Side-chain changes in a minibinder against Salinicola Alg14

The binder covers a largely helical surface of the oligosaccharide biosynthesis protein Alg14 from Salinicola. Leucines, alanines and a tryptophan form a nonpolar patch, bordered by lysine and arginine side chains. All structures and binding effects described here are computed, and none has been measured.

Target sequence: MRALLVASFGGHLVQLERIAAHLSLGSTVWVTTRPASMDQPHHVITDFNKTTLWRAGRCAVDIQRILRHERCDAAISTGAAPGLLCLALARLGGSYTIWIDSVANVRRLSLSGRLATWLCHETLTQWPEVAASHRRVSYLGSVL

Starting binder, 77 residues: MNPVDAAFLEMVLYALEKVDDDDDVDEEVDDFIDAFFRSFFRAKRSGRLNGELAELFLVLFKPELLELLEERRRRRS

The binder presents its first two helices and their connecting loop to the target. Each trial alters the working design, the best so far, which is initially the starting binder.

In trial 1, with p.Glu27Tyr, the binder is expected to bind much less tightly. Its Glu27, in helix 2, only grazes target Arg135, and the variant has no reliable placement. Losing a negative charge near arginine may matter, but so faint a contact does not explain the size of the effect.

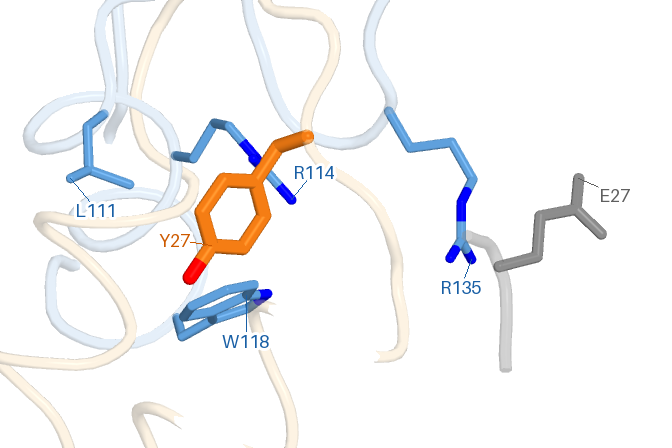
Close-up of p.Glu27Tyr on the earlier pose, with the old side chain gray, the new one orange, and target Leu111, Arg114, Trp118 and Arg135 blue. Here and below, any dashes link polar atoms that lie close in one sampled model; some don't hold up in repeat predictions, and the text doesn't count them.

Trial 2, p.Asp5Asn/p.Ala15Gly/p.Asp23Tyr, is a large predicted setback. Binder Asp5 hydrogen-bonds to target Gln64, Ala15 brushes Leu115, and the loop backbone at Asp23 bonds to Arg108. The variant cannot be positioned with confidence. Glycine may destabilize helix 1, and two negative charges disappear, but these effects cannot be separated.

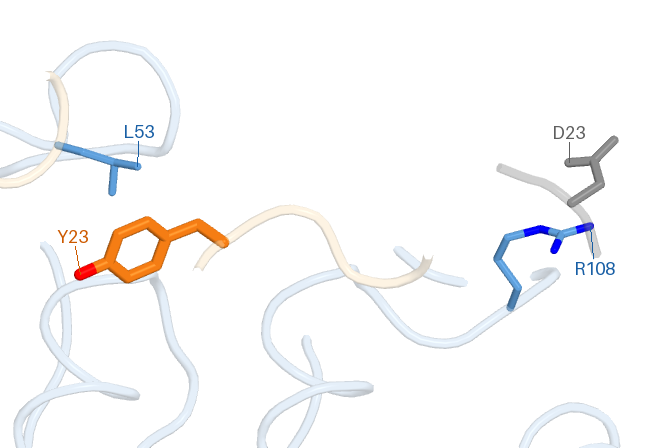
The p.Asp23Tyr change on the earlier pose, with target Leu53 and Arg108.

Trial 3 makes the changes p.Asp23Glu/p.Ile33Leu/p.Phe41Ile, and the predicted hold is far looser. In binder helix 2, Ile33 rests on target Trp118 and Phe41 on Arg91 and Leu119. No dependable complex emerges. The changes at 23 and 33 are conservative, making the lost aromatic ring a plausible but unisolated cause.

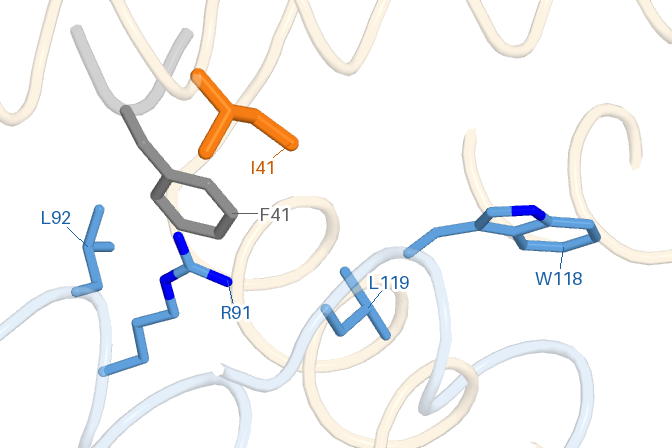
The p.Phe41Ile change on the earlier pose, with target Arg91, Leu92, Trp118 and Leu119.

With p.Leu9Ser in trial 4, much weaker binding is expected. Binder Leu9 extends from helix 1 onto target Ala60 and Leu85, whereas the variant's position is uncertain. Small, polar serine probably leaves this nonpolar surface poorly covered.

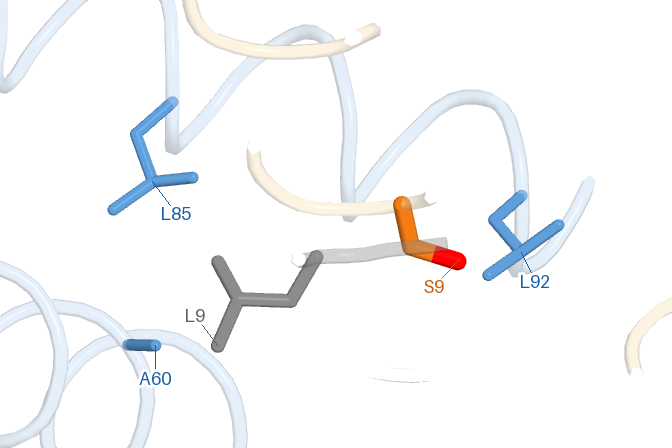
The p.Leu9Ser change on the earlier pose, with target Ala60, Leu85 and Leu92.

Trial 5, p.Asp21His, is roughly neutral in the prediction. In the binder's loop, histidine lies against target Leu111 as aspartate does. Binder Asp30 gains a salt bridge with Arg114 and contact with Trp118, without a clear net benefit. Position 21 appears not to need its charge, and the working design is unchanged.

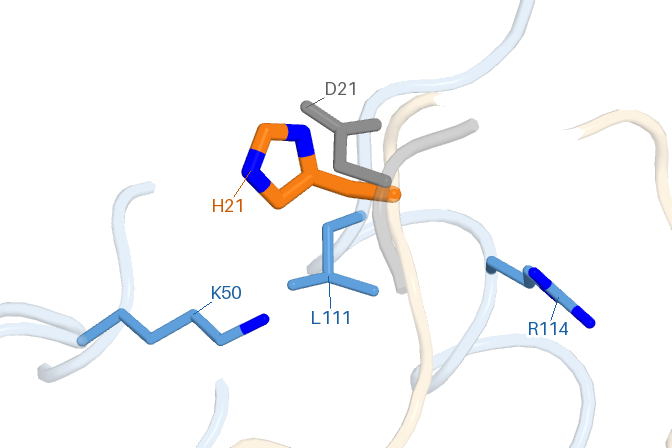
The p.Asp21His change, with target Lys50, Leu111 and Arg114.

Trial 6 introduces p.Glu27Phe, and the modelled hold loosens greatly. The binder's marginal contact with target Arg135 gives way to an unresolved binding arrangement. Phenylalanine fares like tyrosine, which points to ring bulk or lost charge rather than the hydroxyl group.

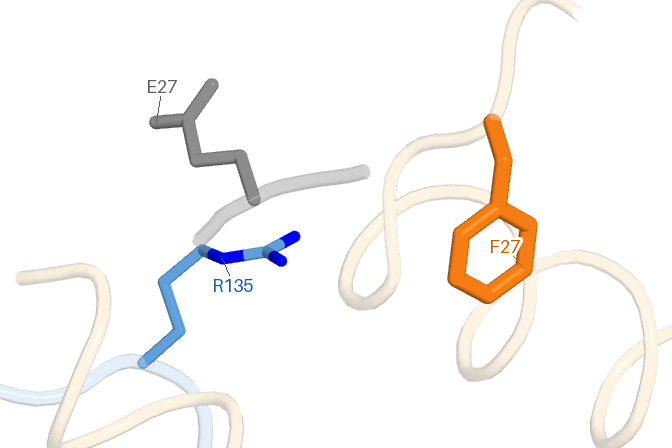
The p.Glu27Phe change on the earlier pose, with target Arg135.

With p.Phe41Leu in trial 7, the binder is expected to bind far more weakly. No convincing pose remains. Leucine is nonpolar, but probably cannot span target Arg91 and Leu119 as the broad, flat ring of binder Phe41 does.

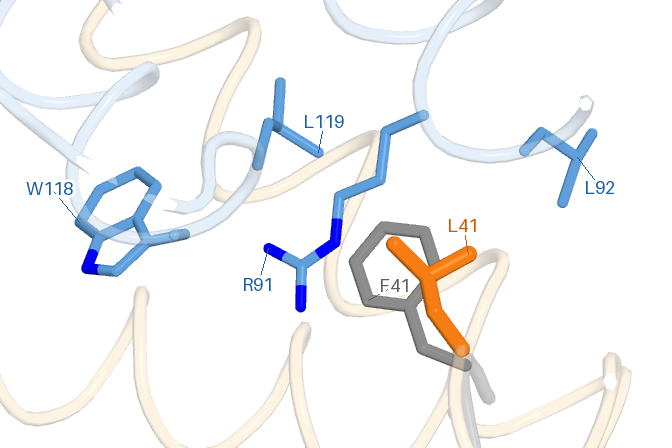
The p.Phe41Leu change on the earlier pose, with target Arg91, Leu92, Trp118 and Leu119.

Trial 8, p.Phe8Ile, amounts to a major computed setback. Binder Phe8, in helix 1, nestles among target Ala88, Leu89, Leu92 and Leu119, and the variant finds no trustworthy fit. Isoleucine is shorter and branches near the backbone, so it likely underfills this site.

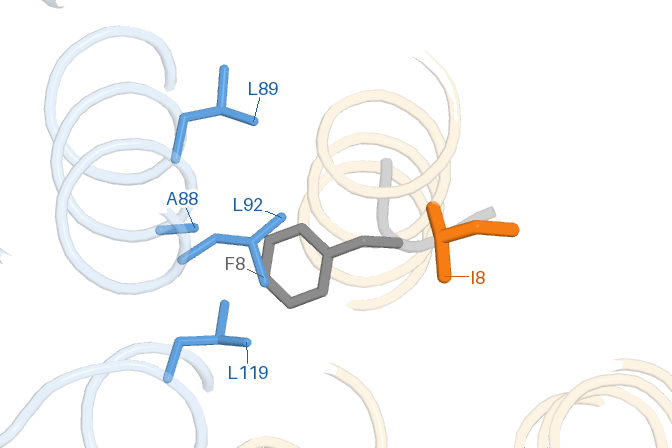
The p.Phe8Ile change on the earlier pose, with target Ala88, Leu89, Leu92 and Leu119.

The changes in trial 9 are p.Asp5Leu/p.Ile33Lys/p.Phe41Ser, and the predicted grip is much looser. Leucine cannot reproduce the side-chain hydrogen bond to target Gln64, lysine brings charge beside Trp118, and serine removes the ring on Arg91 and Leu119. Any of these could explain why the complex is poorly defined.

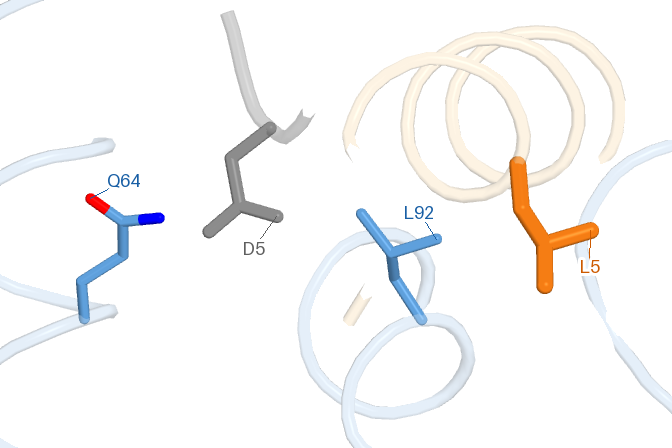
The p.Asp5Leu change on the earlier pose, with target Gln64 and Leu92.

With p.Phe41Ile alone in trial 10, binding is expected to weaken sharply. The binder loses its ring against target Arg91 and Leu119 and has no reliable placement. This change could by itself account for trial 3, and it supports the inference that nonpolar character is insufficient here.

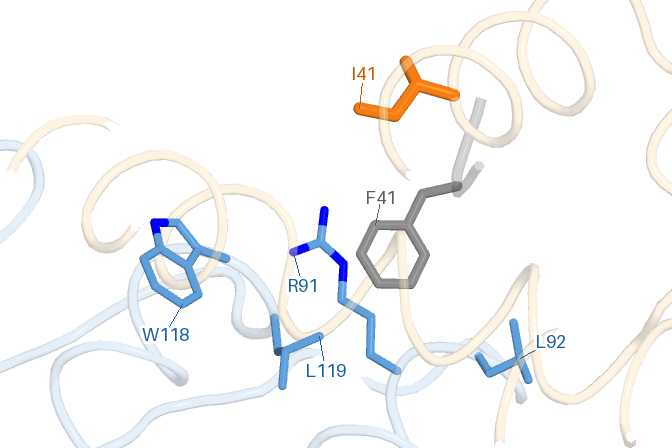
The single p.Phe41Ile change on the earlier pose, with target Arg91, Leu92, Trp118 and Leu119.

Trial 11, p.Val19Leu, is a large predicted improvement. This binder loop residue keeps its backbone hydrogen bond to target Lys50 and its packing against Trp118, while losing contact with Leu111. Elsewhere, binder Asp24 gains a salt bridge with Arg108, Arg38 no longer sits near the like-charged Arg136, and Phe40 leaves Leu92. The longer side chain may reseat the loop and improve charge pairing. This variant becomes the working design.

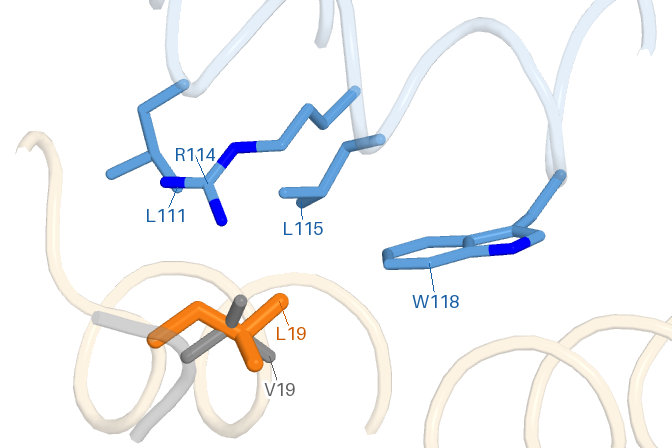
The p.Val19Leu change, with target Leu111, Arg114, Leu115 and Trp118.

Trial 12 applies p.Leu13Ile/p.Asp31Ile/p.Phe41Lys, and the computed hold is far looser. Binder Leu13 sits on target Ala56, Asp31 pairs with Arg135, and Phe41 covers Arg91 and Leu119. The variant lacks a credible pose. It removes an acidic partner and may put a positive charge beside Arg91, but no individual cause is established.

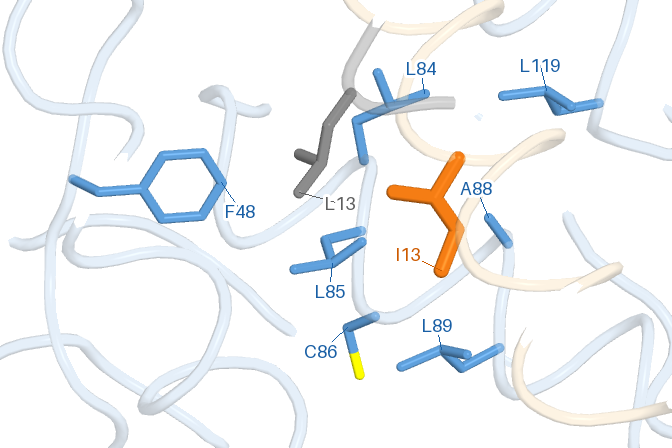
The p.Leu13Ile change on the earlier pose, with target residues including Phe48, Leu84, Leu85 and Ala88.

With p.Leu9Val/p.Val12Ile/p.Ile33Leu in trial 13, the binder is expected to bind more tightly. Its Val9 retains target Ala60 and Leu85 and adds Leu89, which binder Asp5 now also touches. Ile12 stays on Leu119, and Leu33 on Trp118. Unlike serine at position 9, these replacements remain nonpolar and may refine the fit. The credit belongs to the set, and all three enter the working design.

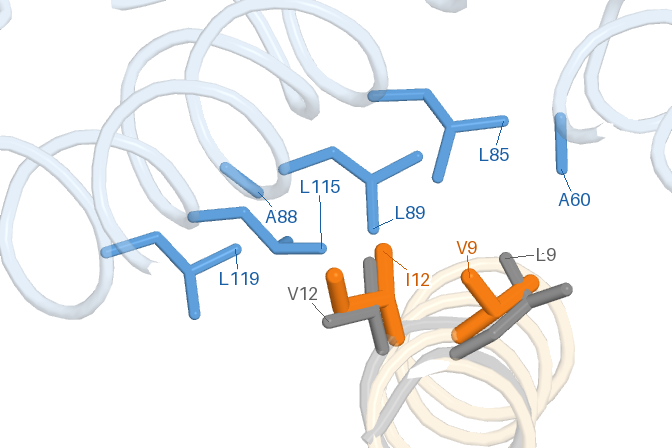
The p.Leu9Val/p.Val12Ile changes, with target Ala60, Leu85, Ala88, Leu89, Leu115 and Leu119.

Trial 14, p.Lys44Phe, is a substantial setback in the prediction. Binder Lys44, in helix 2, lies along target Leu92, and the variant cannot be placed reliably. A rigid ring may fit worse than lysine's flexible chain, although this contact alone does not explain the loss.

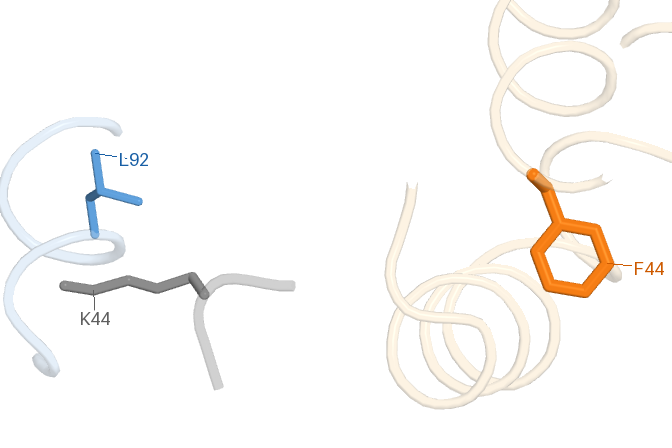
The p.Lys44Phe change on the earlier pose, with target Leu92.

Trial 15 tests p.Asp34Tyr, and the predicted hold slackens markedly. Binder Asp34, in helix 2, rests against target Arg136, while the variant yields no well-defined complex. A small acidic residue probably suits this basic edge better than a bulky neutral ring.

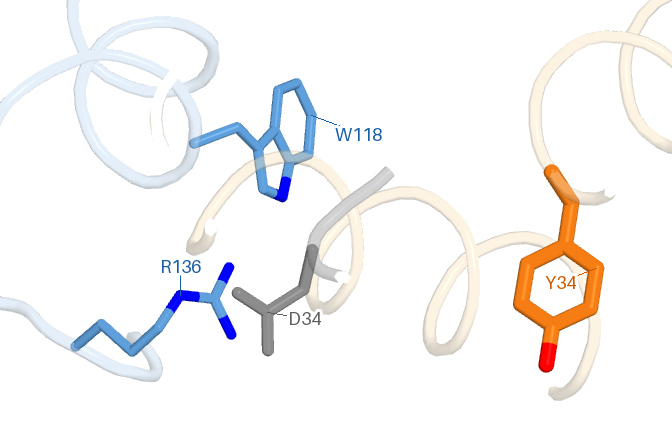
The p.Asp34Tyr change on the earlier pose, with target Trp118 and Arg136.

With p.Leu13Tyr in trial 16, much looser binding is expected. Binder Leu13 packs against target Ala56, whereas tyrosine only skims Leu53. The backbone hydrogen bonds from binder Leu16 and Glu17 to Lys50 disappear, as does the contact of Asp5 with Leu89. The larger ring seems to displace helix 1, disrupting contacts on either side.

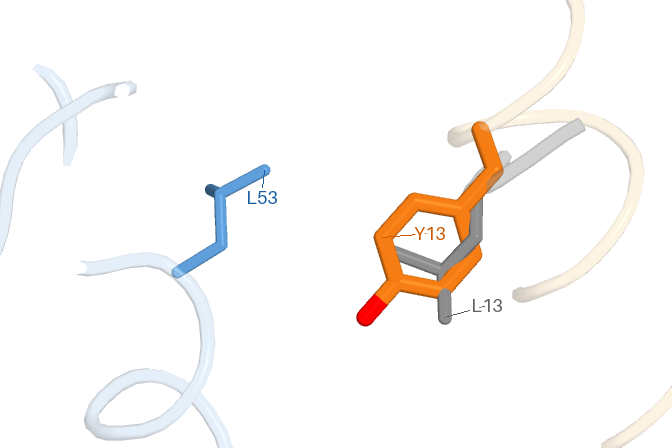
The p.Leu13Tyr change, with the old binder laid onto the new pose and target Leu53 drawn.

Trial 17, p.Ala15Val/p.Leu16Met/p.Asp21Glu, is computed to be about neutral. Binder Val15 makes fuller contact with target Leu115 than alanine does. Met16 trades Leu111 for Ala81 while keeping Lys50, Leu53 and Leu115, and Glu21 touches Leu111 as well as Lys50. Binder Phe8 gains Leu89, but Glu17 loses Leu53 and Asp20 loses its backbone bond to Arg114. Gains and losses appear to cancel, and the working design stands.

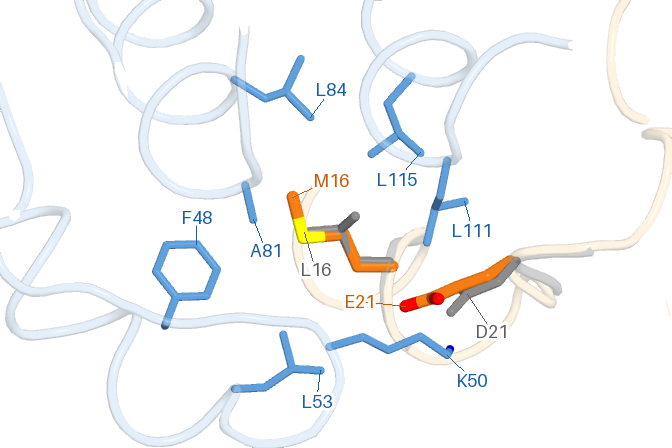
The p.Leu16Met/p.Asp21Glu changes, with target residues including Lys50, Leu53, Ala81, Leu111 and Leu115.

Trial 18 combines p.Asp5Ile/p.Leu16Met/p.Asp34Tyr, and the modelled grip is far weaker. The variant's position is unresolved. Isoleucine cannot keep the hydrogen bond of binder Asp5 to target Gln64, and tyrosine replaces the acid beside Arg136. Since Tyr34 is damaging alone and Met16 is tolerated in trial 17, the result need not implicate position 5 or 16.

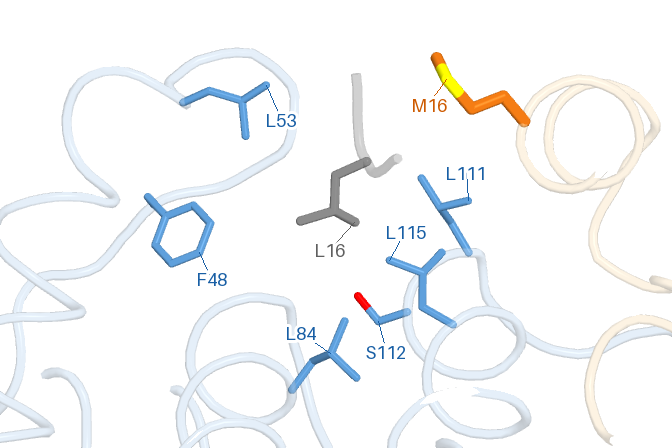
The p.Leu16Met change on the earlier pose, with target residues including Phe48, Leu53, Leu111 and Leu115.

With p.Ala15Val/p.Leu16Met/p.Glu27Asp in trial 19, the binder is expected to bind about as tightly. Its Val15 again meets target Leu115, Met16 exchanges Leu111 for Ala81, Phe8 gains Leu89, and Glu17 loses Leu53. Binder Asp27 forms a salt bridge with Arg135, which glutamate scarcely touches. This fits a preference for an acid over a ring at 27, but the set brings no clear gain and is not retained.

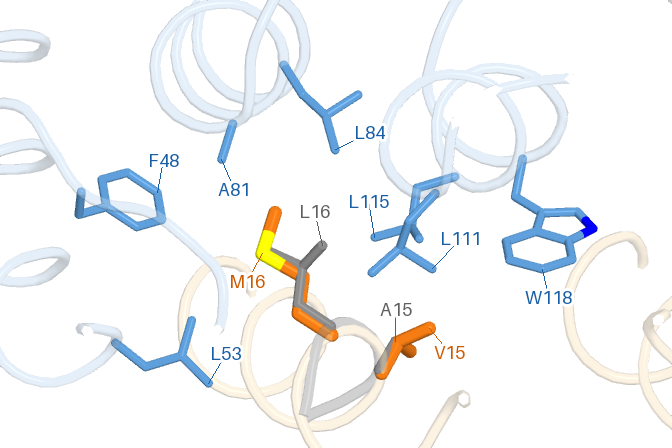
The p.Ala15Val/p.Leu16Met changes, with target residues including Leu53, Ala81, Leu111, Leu115 and Trp118.

The best design overall comes from trial 13 and carries p.Leu9Val/p.Val12Ile/p.Val19Leu/p.Ile33Leu. It has a confidently modelled interface and is predicted to bind far better than the starting binder.

Final sequence: MNPVDAAFVEMILYALEKLDDDDDVDEEVDDFLDAFFRSFFRAKRSGRLNGELAELFLVLFKPELLELLEERRRRRS

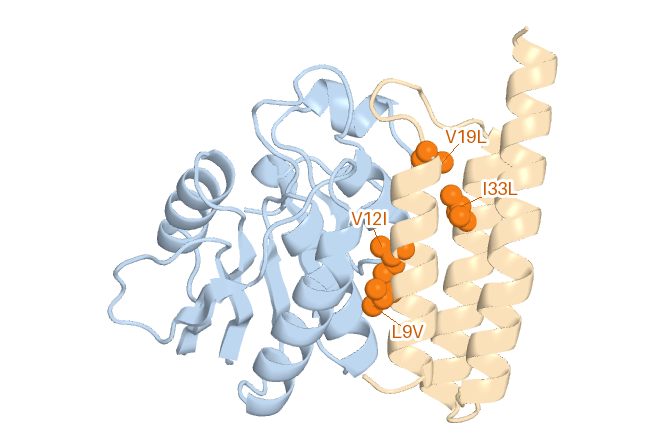
The whole final complex, with the target pale blue, the binder pale orange, and side chains that differ from the start as orange spheres.

Against this target, the predictions favor a closely fitted nonpolar core. Binder Phe8 fills the site formed by target Ala88, Leu92 and Leu119, and Phe41 covers Arg91, Leu92 and Leu119, with the aliphatic replacements tried at either position faring poorly. Leucine at binder position 19, against target Trp118, is the only change shown to help on its own. Val9, Ile12 and Leu33 are favored as a group, while Leu13 suits the space by target Ala56.

Around that core, the predictions favor keeping the binder's backbone bonds to target Lys50 from positions 16, 17 and 19, and acidic side chains at 24, 27, 30, 31 and 34 near target Arg108, Arg135 and Arg136. Binder Asp5 bonds to target Gln64, although its importance is never isolated. Positions 15, 16 and 21 tolerate some variation without clear benefit. The changes to avoid, on these predictions, are serine at 9, tyrosine at 13 or 34, aromatic rings at 27, phenylalanine in place of Lys44, and loss of the rings at 8 and 41.